Editing a minibinder against the ribosomal silencing factor RsfS

Target, RsfS from Campylobacterota: MQERIDNIVKILDDKKADFIETFDMQNKDYFVKFVVIATTMGERHALSLLDDLKTNLKNKGEEFLNIESSEEWTAIDLGDILIHLMSENYRQKYNIEDFLKTLNKDNKF

Starting binder: SKEEEEEFFKNKANQDMLKKIFKKLNKILKGESDEPLTEEEVEFVERAMSLDGSGSNLIAMLISTMFKRYLRSLQ

Structure prediction before any mutation:
């Protein structure tokens, strides 16, 4: 697992994604084991990151179960890892980090 | 419309239904439940996803990914 996460972070960092964070969800009631979140500069940047992820990770045996992409948000489902590429605006607005940290606490729903 | 999107997602009952479906999908995808979504739940999710064209609700955004995985599991 850690090697797979390190590969994802390296690809994102090399292509200049910002504020790359990894969340271990293994002890939480959530459908994936790890979440990786990164801030993108725009849609073209997010699509470029997605292409690099597909090329490099498929060669390492990753299976891309689903990809959802919009102007400000791209979600990549690798099965037990979920990757969110978000604009700064969307990342601040939705505060997905806080949601993941506090999942299963009564006052966060 | 934007007004329909805002009204839908600000409604407390709709927020509660989204949370319920999130938890149900979460259990299904983890293999902890065999109970499928009802037709009413499917219709609700599809309506929520259609109205959330701008990604205005965090739970709806997460449900979109979960729901697509759920649909694949039925094929």
């Amino acid at each position: 697992m850690q090697e797979r996460i390190d590969n994802i972070v390296k690809i994102l960092d090399d292509k200049k994604a910002d504020f790359i964070e990894t969340f271990d969800m293994q002890n939480k009631d959530y459908f994936v084991k790890f979440v990786v979140i990164a801030t993108t500069m725009g849609e073209r940047h997010a699509l470029s990151l997605l292409d690099d992820l597909k090329t490099n990770l498929k060669n390492k045996g990753e299976e891309f179960l689903n990809i959802e992409s919009s102007e400000e948000w791209t979600a990549i489902d690798l099965g037990d890892i979920l990757i969110h590429l978000m604009s700064e605006n969307y990342r601040q607005k939705y505060n997905i980090e806080d949601f993941l940290k506090t999942l299963n606490k009564d006052n966060k729903f | 419309s934007k007004e329909e999107e805002e009204e839908f997602f600000k409604n407390k009952a709709n927020q509660d239904m989204l949370k319920k479906i999130f938890k149900k999908l979460n259990k299904i995808l983890k293999g902890e439940s065999d109970e499928p979504l009802t037709e009413e739940e499917v219709e609700f999710v599809e309506r929520a996803m259609s109205l959330d064209g701008s990604g205005s609700n965090l739970i709806a955004m997460l449900i979109s990914t979960m729901f697509k995985r759920y649909l694949r599991s039925l094929q």

The structures and binding effects described here may be plausible, but all are computed rather than measured.

1. G55->P is predicted to be neutral. This binder loop position keeps its backbone hydrogen bond to target Y94, and the proline ring adds contact with target Y90 and Y94. Next door, binder S54 loses its backbone bond to Y90, so gain and loss may cancel. The starting design stays.

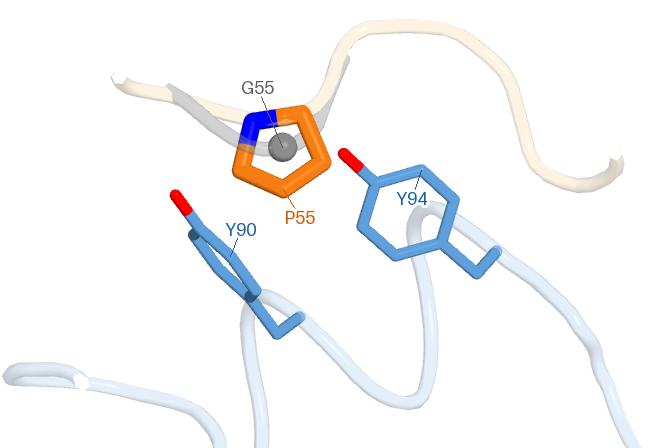
G55->P beside target Y90 and Y94, with the old side chain in gray, the new one in orange and target residues in blue. Here and below, any dashes link polar atoms that lie close in one sampled model; some don't hold up in repeat predictions, and the text doesn't count them.

2. N26->W, S56->W and N57->R together come out far behind in the prediction. Binder N26, in helix 2, normally hydrogen-bonds to the backbone of target D29 and F31, while the binder's loop residues S56 and N57 lie by target Y94. The variant cannot be placed reliably on the target. Tryptophan probably cannot reproduce the asparagine's close polar fit, though any of the edits could contribute.

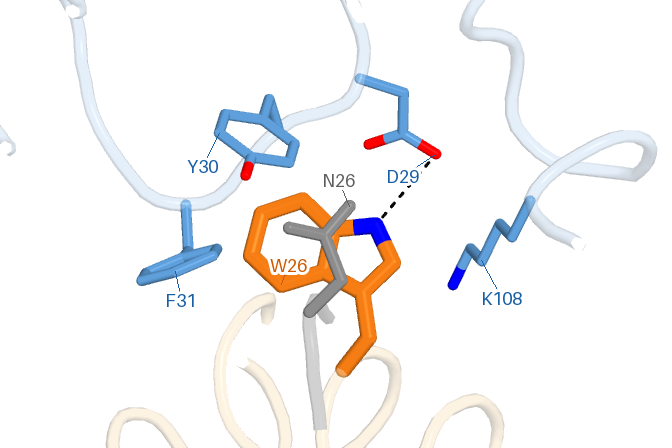
N26->W with target D29, Y30, F31 and K108.

3. With S54->E, M61->P and K68->L, predicted binding is reduced. The binder's loop loses backbone bonds to target Y90 and Y94. In helix 4, P61 keeps the methionine's contact with target W73 but no longer reaches Y94, and L68 gives up the salt bridge to target E68. Proline may also disturb the helix, but these costs cannot be separated.

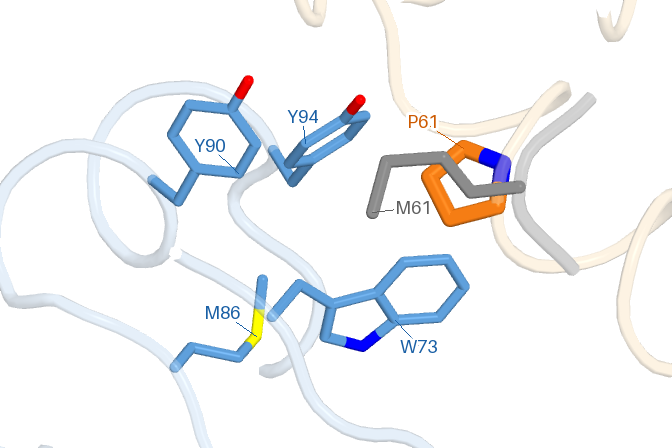
M61->P among target W73, M86, Y90 and Y94.

4. F22->Y, K23->R and L29->E are predicted to be strongly deleterious. In the starting design these helix 2 residues meet a largely aromatic surface: F22 nestles among target Y30, F99, L103 and F109, K23 lies against target F109, and L29 covers target F31. No dependable model of the new complex emerges, so it is only an inference that a hydroxyl and a carboxylate suit this surface poorly.

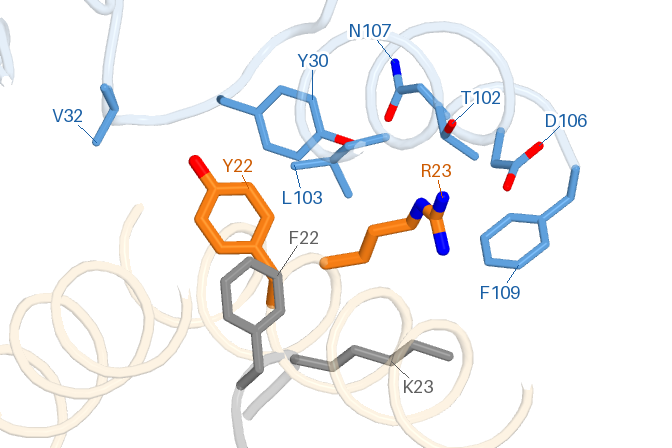
F22->Y and K23->R near target Y30, L103 and F109.

5. The pair K27->Q and L29->E comes out behind in the prediction. Binder Q27 loses the lysine's salt bridge to target D29 and finds no lasting substitute. Binder E29 still rests against target F31, but brings a charge where leucine offered hydrocarbon. Both edits make helix 2 more negative near an acidic target residue, which plausibly adds to the cost.

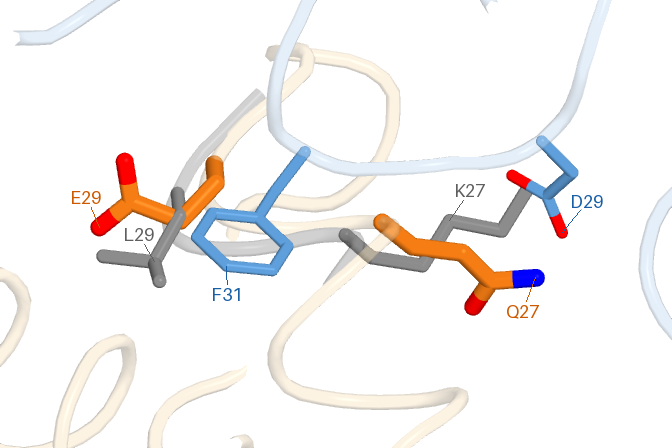
K27->Q and L29->E opposite target D29 and F31.

6. Predicted binding is reduced by G55->Y with R69->W. Binder Y55 exchanges the backbone bond to target Y94 for contacts with target E68, S70 and W73. In helix 4, W69 still meets target F31, but loses the arginine's salt bridge to target D77 and hydrogen bond to the backbone of target G79. Binder T65 also lets go of E68. The added aromatic bulk apparently does not repay these losses.

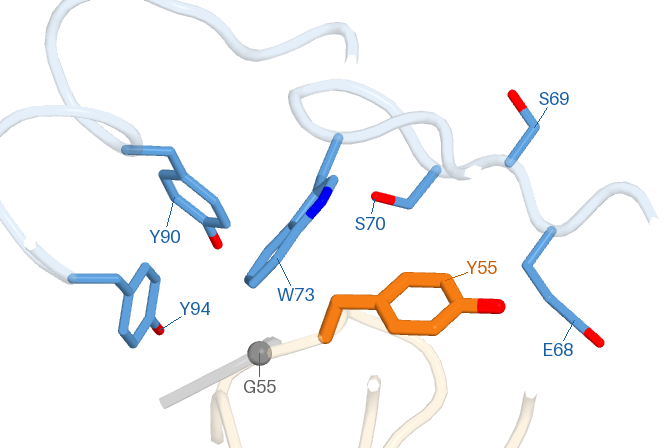
G55->Y with target E68, S70, W73, Y90 and Y94.

7. K19->L with K30->H is predicted to be deleterious. Both lie in helix 2. Binder L19 stays against target F109 but cannot hydrogen-bond to its backbone. Binder H30 bonds to the backbone of target Y30, giving up the salt bridge to target D29 and the lysine's packing against target Y30 and F31. Either loss could matter, as could the accompanying loss of backbone bonds from the binder's loop.

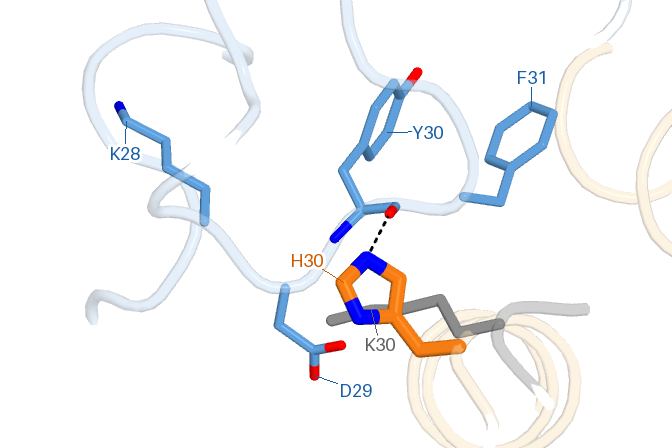
K30->H beside target K28, D29, Y30 and F31.

8. S54->W, L62->W and T65->K leave predicted binding greatly reduced. Beforehand, binder S54 bonds through its backbone to target Y90, L62 sits against target F99, and T65 hydrogen-bonds to target E68. The new arrangement is too uncertain to read. Crowding by tryptophan in the leucine's hydrophobic site is one possible cause.

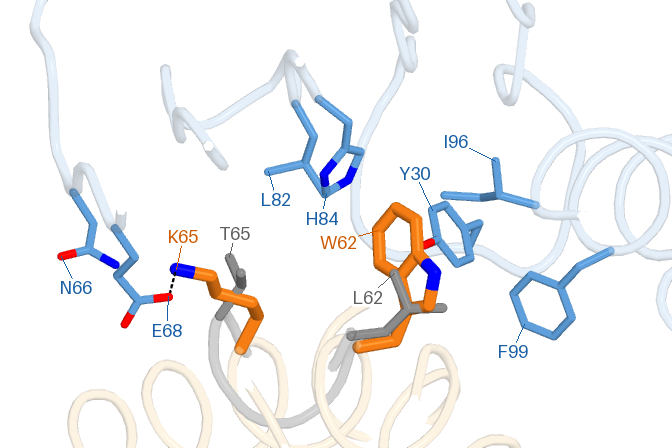
L62->W and T65->K near target E68, L82, H84, I96 and F99.

9. The set K27->H, K30->E and L58->Q falls far behind in the prediction. It removes the binder lysines that pair with target D29, and puts a polar amide where L58, in helix 4, fits among target Y94, I96 and F99. Charge repulsion and poorer hydrophobic burial are both reasonable guesses, but there is no trustworthy bound structure to check them against.

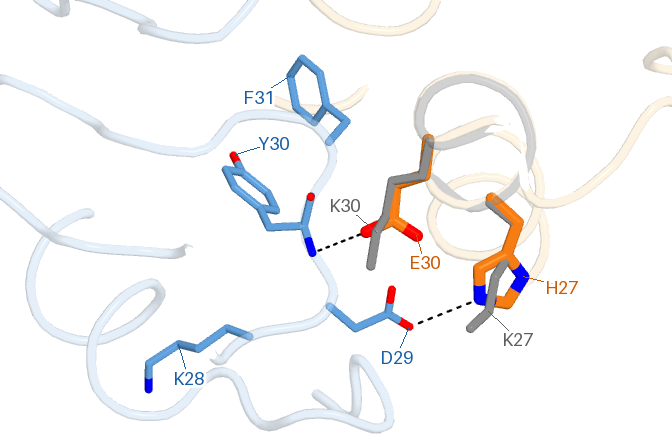
K27->H and K30->E with target K28, D29, Y30 and F31.

10. T65->K alone leaves predicted binding essentially unchanged. The lysine replaces the threonine's hydrogen bonds to target E68 with a salt bridge and reaches target A75 and H84, while binder N26, S54 and S56 lose hydrogen bonds elsewhere. The edit is not kept, but its tolerance suggests that the drop in trial 8 involves one or both tryptophans.

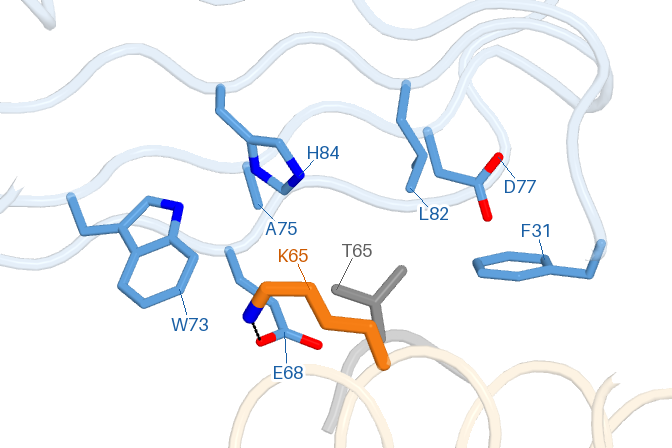
T65->K among target E68, A75, L82 and H84.

11. For N57->F, M61->Y and R69->N, the predicted effect is strongly deleterious. Binder N57 only grazes target Y94, whereas M61 lies against target W73 and Y94, and R69 pairs with target D77. Asparagine lacks the arginine's reach and charge, which makes it a suspect, although the variant settles into no credible complex and the edits are not tested separately.

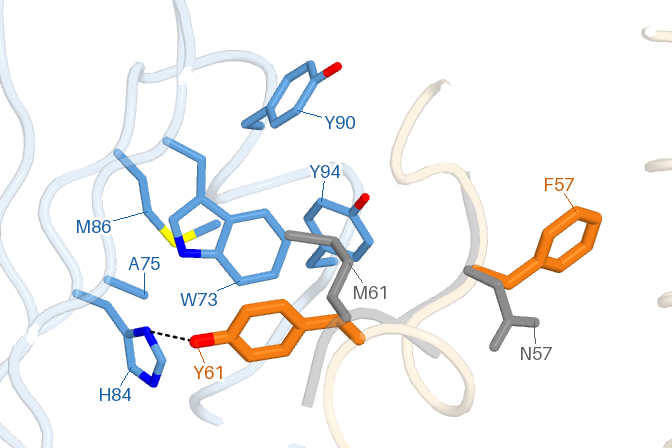
N57->F and M61->Y near target W73, M86, Y90 and Y94.

12. S54->A with R69->Y comes out behind in the prediction. Binder A54 loses the backbone bond to target Y90. Y69 merely brushes target L65 and D77, abandoning the arginine's salt bridge and its hold on target F31 and G79, and binder T65 again releases target E68. Tryptophan, asparagine and tyrosine at position 69 have now all accompanied setbacks, which suggests a preference for arginine, though each came with other edits.

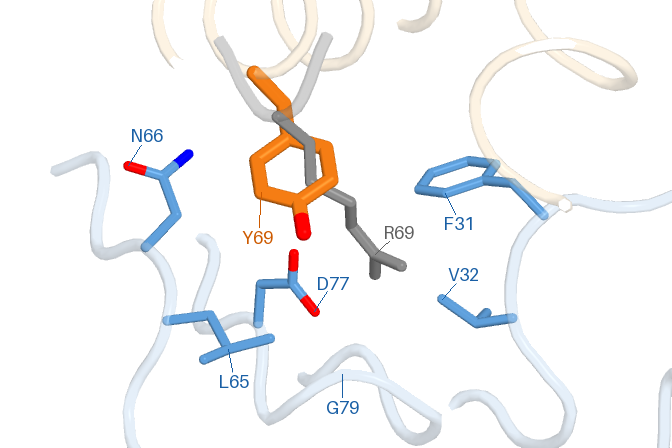
R69->Y with target F31, L65, D77 and G79.

13. With F22->H, E32->M and L58->Y, predicted binding is sharply reduced. Replacing E32, in a binder loop, removes a like charge near target D29 and might be expected to help. However, histidine makes binder position 22 smaller and more polar, and tyrosine may overfill the space that L58 occupies by target Y94, I96 and F99. This remains conjecture, since the binder's placement is unresolved.

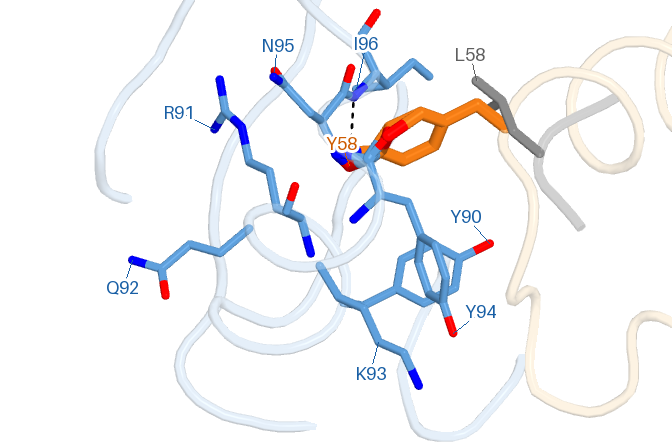
L58->Y beside target Y90, K93, Y94 and I96.

14. S56->I comes out level in the prediction. This loop residue bonds to target Y94 through its backbone, which isoleucine does too, so the side chain seems to matter little. Small gains and losses elsewhere appear to balance. The starting binder remains the best design so far.

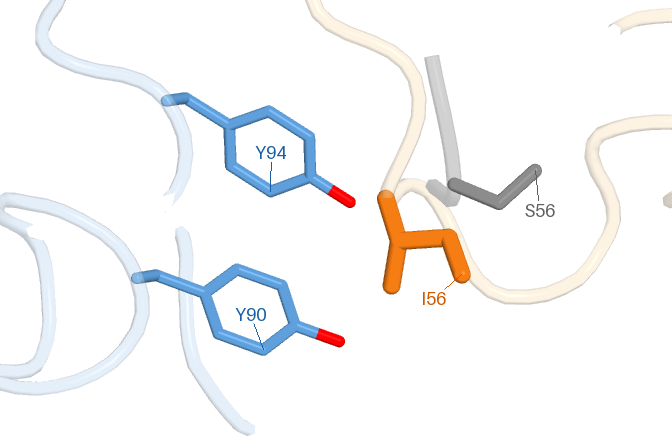
S56->I with target Y90 and Y94, the old binder superimposed on the new pose.

15. K30->R is predicted to be beneficial. In place of the lysine's salt bridge to target D29, the arginine hydrogen-bonds to the backbone of target K28 and Y30 and lies along D29 and Y30. Its broad guanidinium group probably suits this target loop by offering more hydrogen-bond donors while keeping the positive charge. Binder T65 also gains contact with target F31 and D77. This becomes the best design so far, and R30 is carried forward.

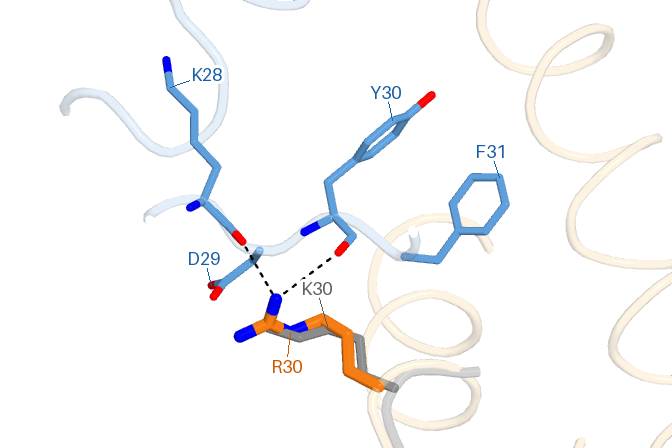
K30->R beside target K28, D29, Y30 and F31.

16. K23->E and N26->G put the design far behind the R30 version in the prediction. Neither new residue keeps a steady contact: binder position 23 loses target F109, and position 26 loses its packing against target D29 and Y30 and its bond to the backbone of target F31. Binder R30 and T65 shed hydrogen bonds too. Glycine may both empty a snug site and loosen helix 2, but the charge reversal could share the blame.

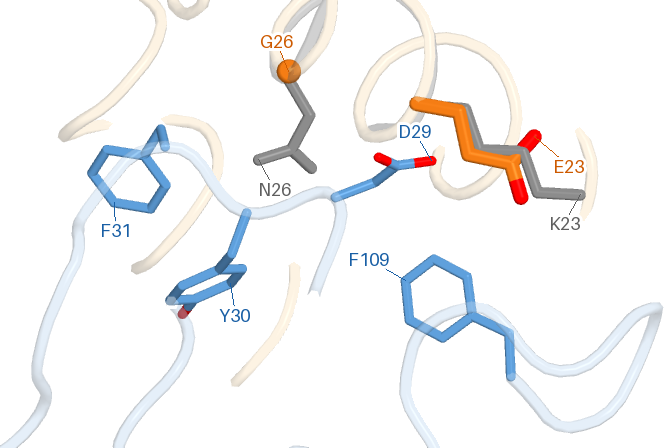
K23->E and N26->G with target D29, Y30, F31 and F109.

17. With K23->I, D52->M and T65->P, predicted binding is improved. Binder I23 keeps contact with target F109 without the lysine's hydrogen bond, and M52, at a previously unengaged loop position, just reaches target W73. P65 trades the threonine's contacts, including its bonds to target E68, for a seat against target L82. Proline often strains a helix, yet is accommodated here. Each edit replaces a polar side chain with a nonpolar one, which may suit these surfaces, though none can be credited alone. All three are carried forward.

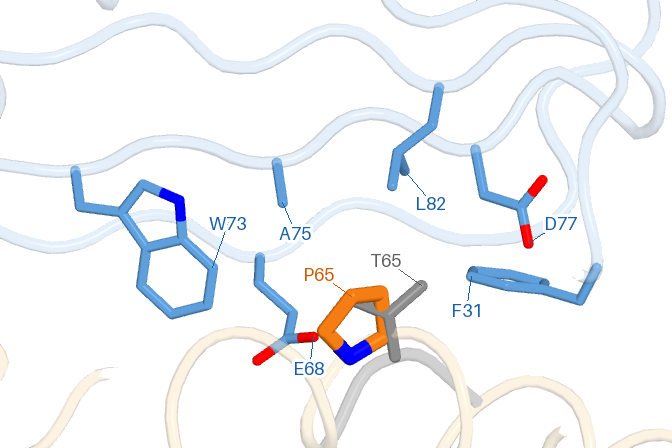
T65->P among target F31, E68, W73, A75, D77 and L82.

18. N26->H, N57->L and L58->I are predicted to be highly deleterious. In the best design so far, binder N26 bonds to the backbone of target D29 and F31, N57 is peripheral, and L58 touches target Y94 and I96. The variant gives no reliable geometry to explain the result. Still, large, absent and now medium-sized side chains at position 26 have all accompanied steep falls, pointing to a need for the asparagine's particular fit.

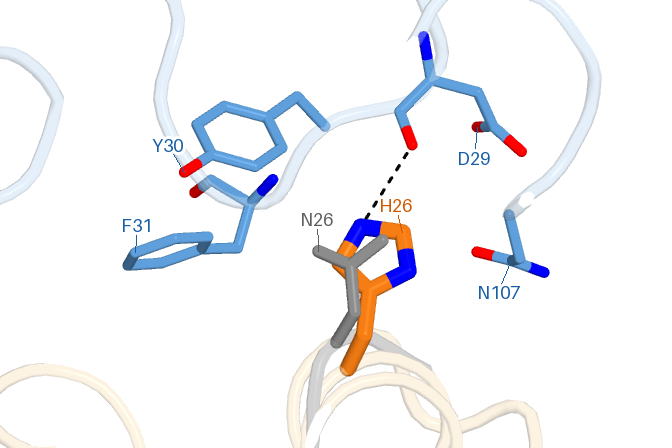
N26->H with target D29, Y30, F31 and N107.

19. M61->W with K68->L comes out ahead in the prediction. Like the methionine, binder W61 contacts target W73, Y90 and Y94, but it offers a broad aromatic face and adds a hydrogen bond to Y94. Binder L68 stays against target N66 and E68 without the salt bridge, and binder L58 regains target F99. The indole is an appealing explanation, although neither edit is isolated. The setback in trial 3, which also included K68->L, now seems more likely to stem from its other edits. W61 and L68 are both kept.

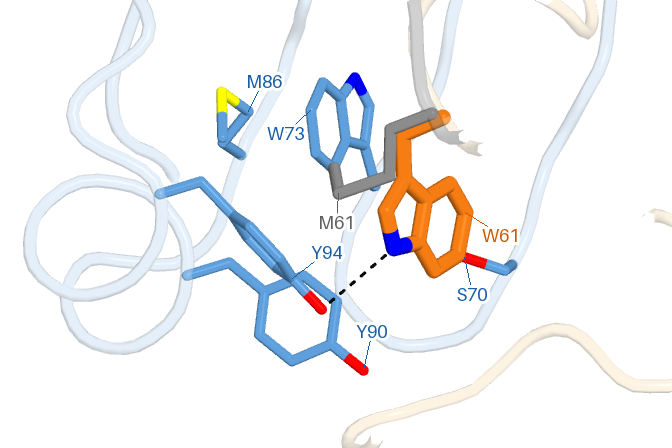
M61->W among target S70, W73, M86, Y90 and Y94.

The best design overall comes from trial 19 and carries K23->I, K30->R, D52->M, M61->W, T65->P and K68->L. It is far ahead of the start in the prediction, and its interface is modelled with confidence.

Final binder: SKEEEEEFFKNKANQDMLKKIFIKLNKILRGESDEPLTEEEVEFVERAMSLMGSGSNLIAWLISPMFLRYLRSLQ

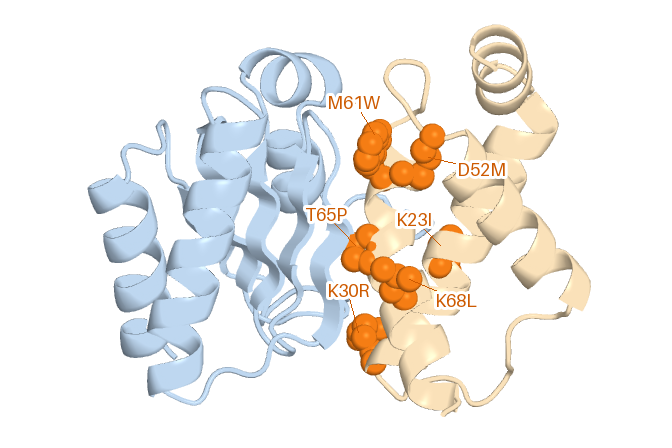
The final complex, with the target in pale blue, the binder in pale orange and side chains that differ from the start as orange spheres.

The predictions favor a binder that covers the target's aromatic surfaces with hydrophobic side chains from helices 2 and 4. Binder F22 meets target Y30, F99 and F109; binder L29 and M66 cover target F31; and binder L58 and L62 fill the patch at target Y94, I96 and F99. The favored combinations also put tryptophan at binder position 61, among target W73, Y90 and Y94, and proline at 65, against target L82.

Around this core, the predictions favor polar groups that engage the target's backbone and acidic residues. Binder N26 bonds to the backbone of target D29 and F31, and binder R69 holds target D77 and G79. Arginine at binder position 30, the only gain traced to a single edit, lies along the target's D29 loop and forms a salt bridge with D29 in the final model. The binder loop by target Y90 and Y94 works mainly through its backbone, and tolerates proline at 55 or isoleucine at 56 in the starting design.

The warnings are less certain because they come from combined edits. The predictions argue against replacing binder N26 or R69, making binder positions 22, 29 or 58 more polar, enlarging the leucines at 58 or 62, and shifting the binder toward negative charge near target D29.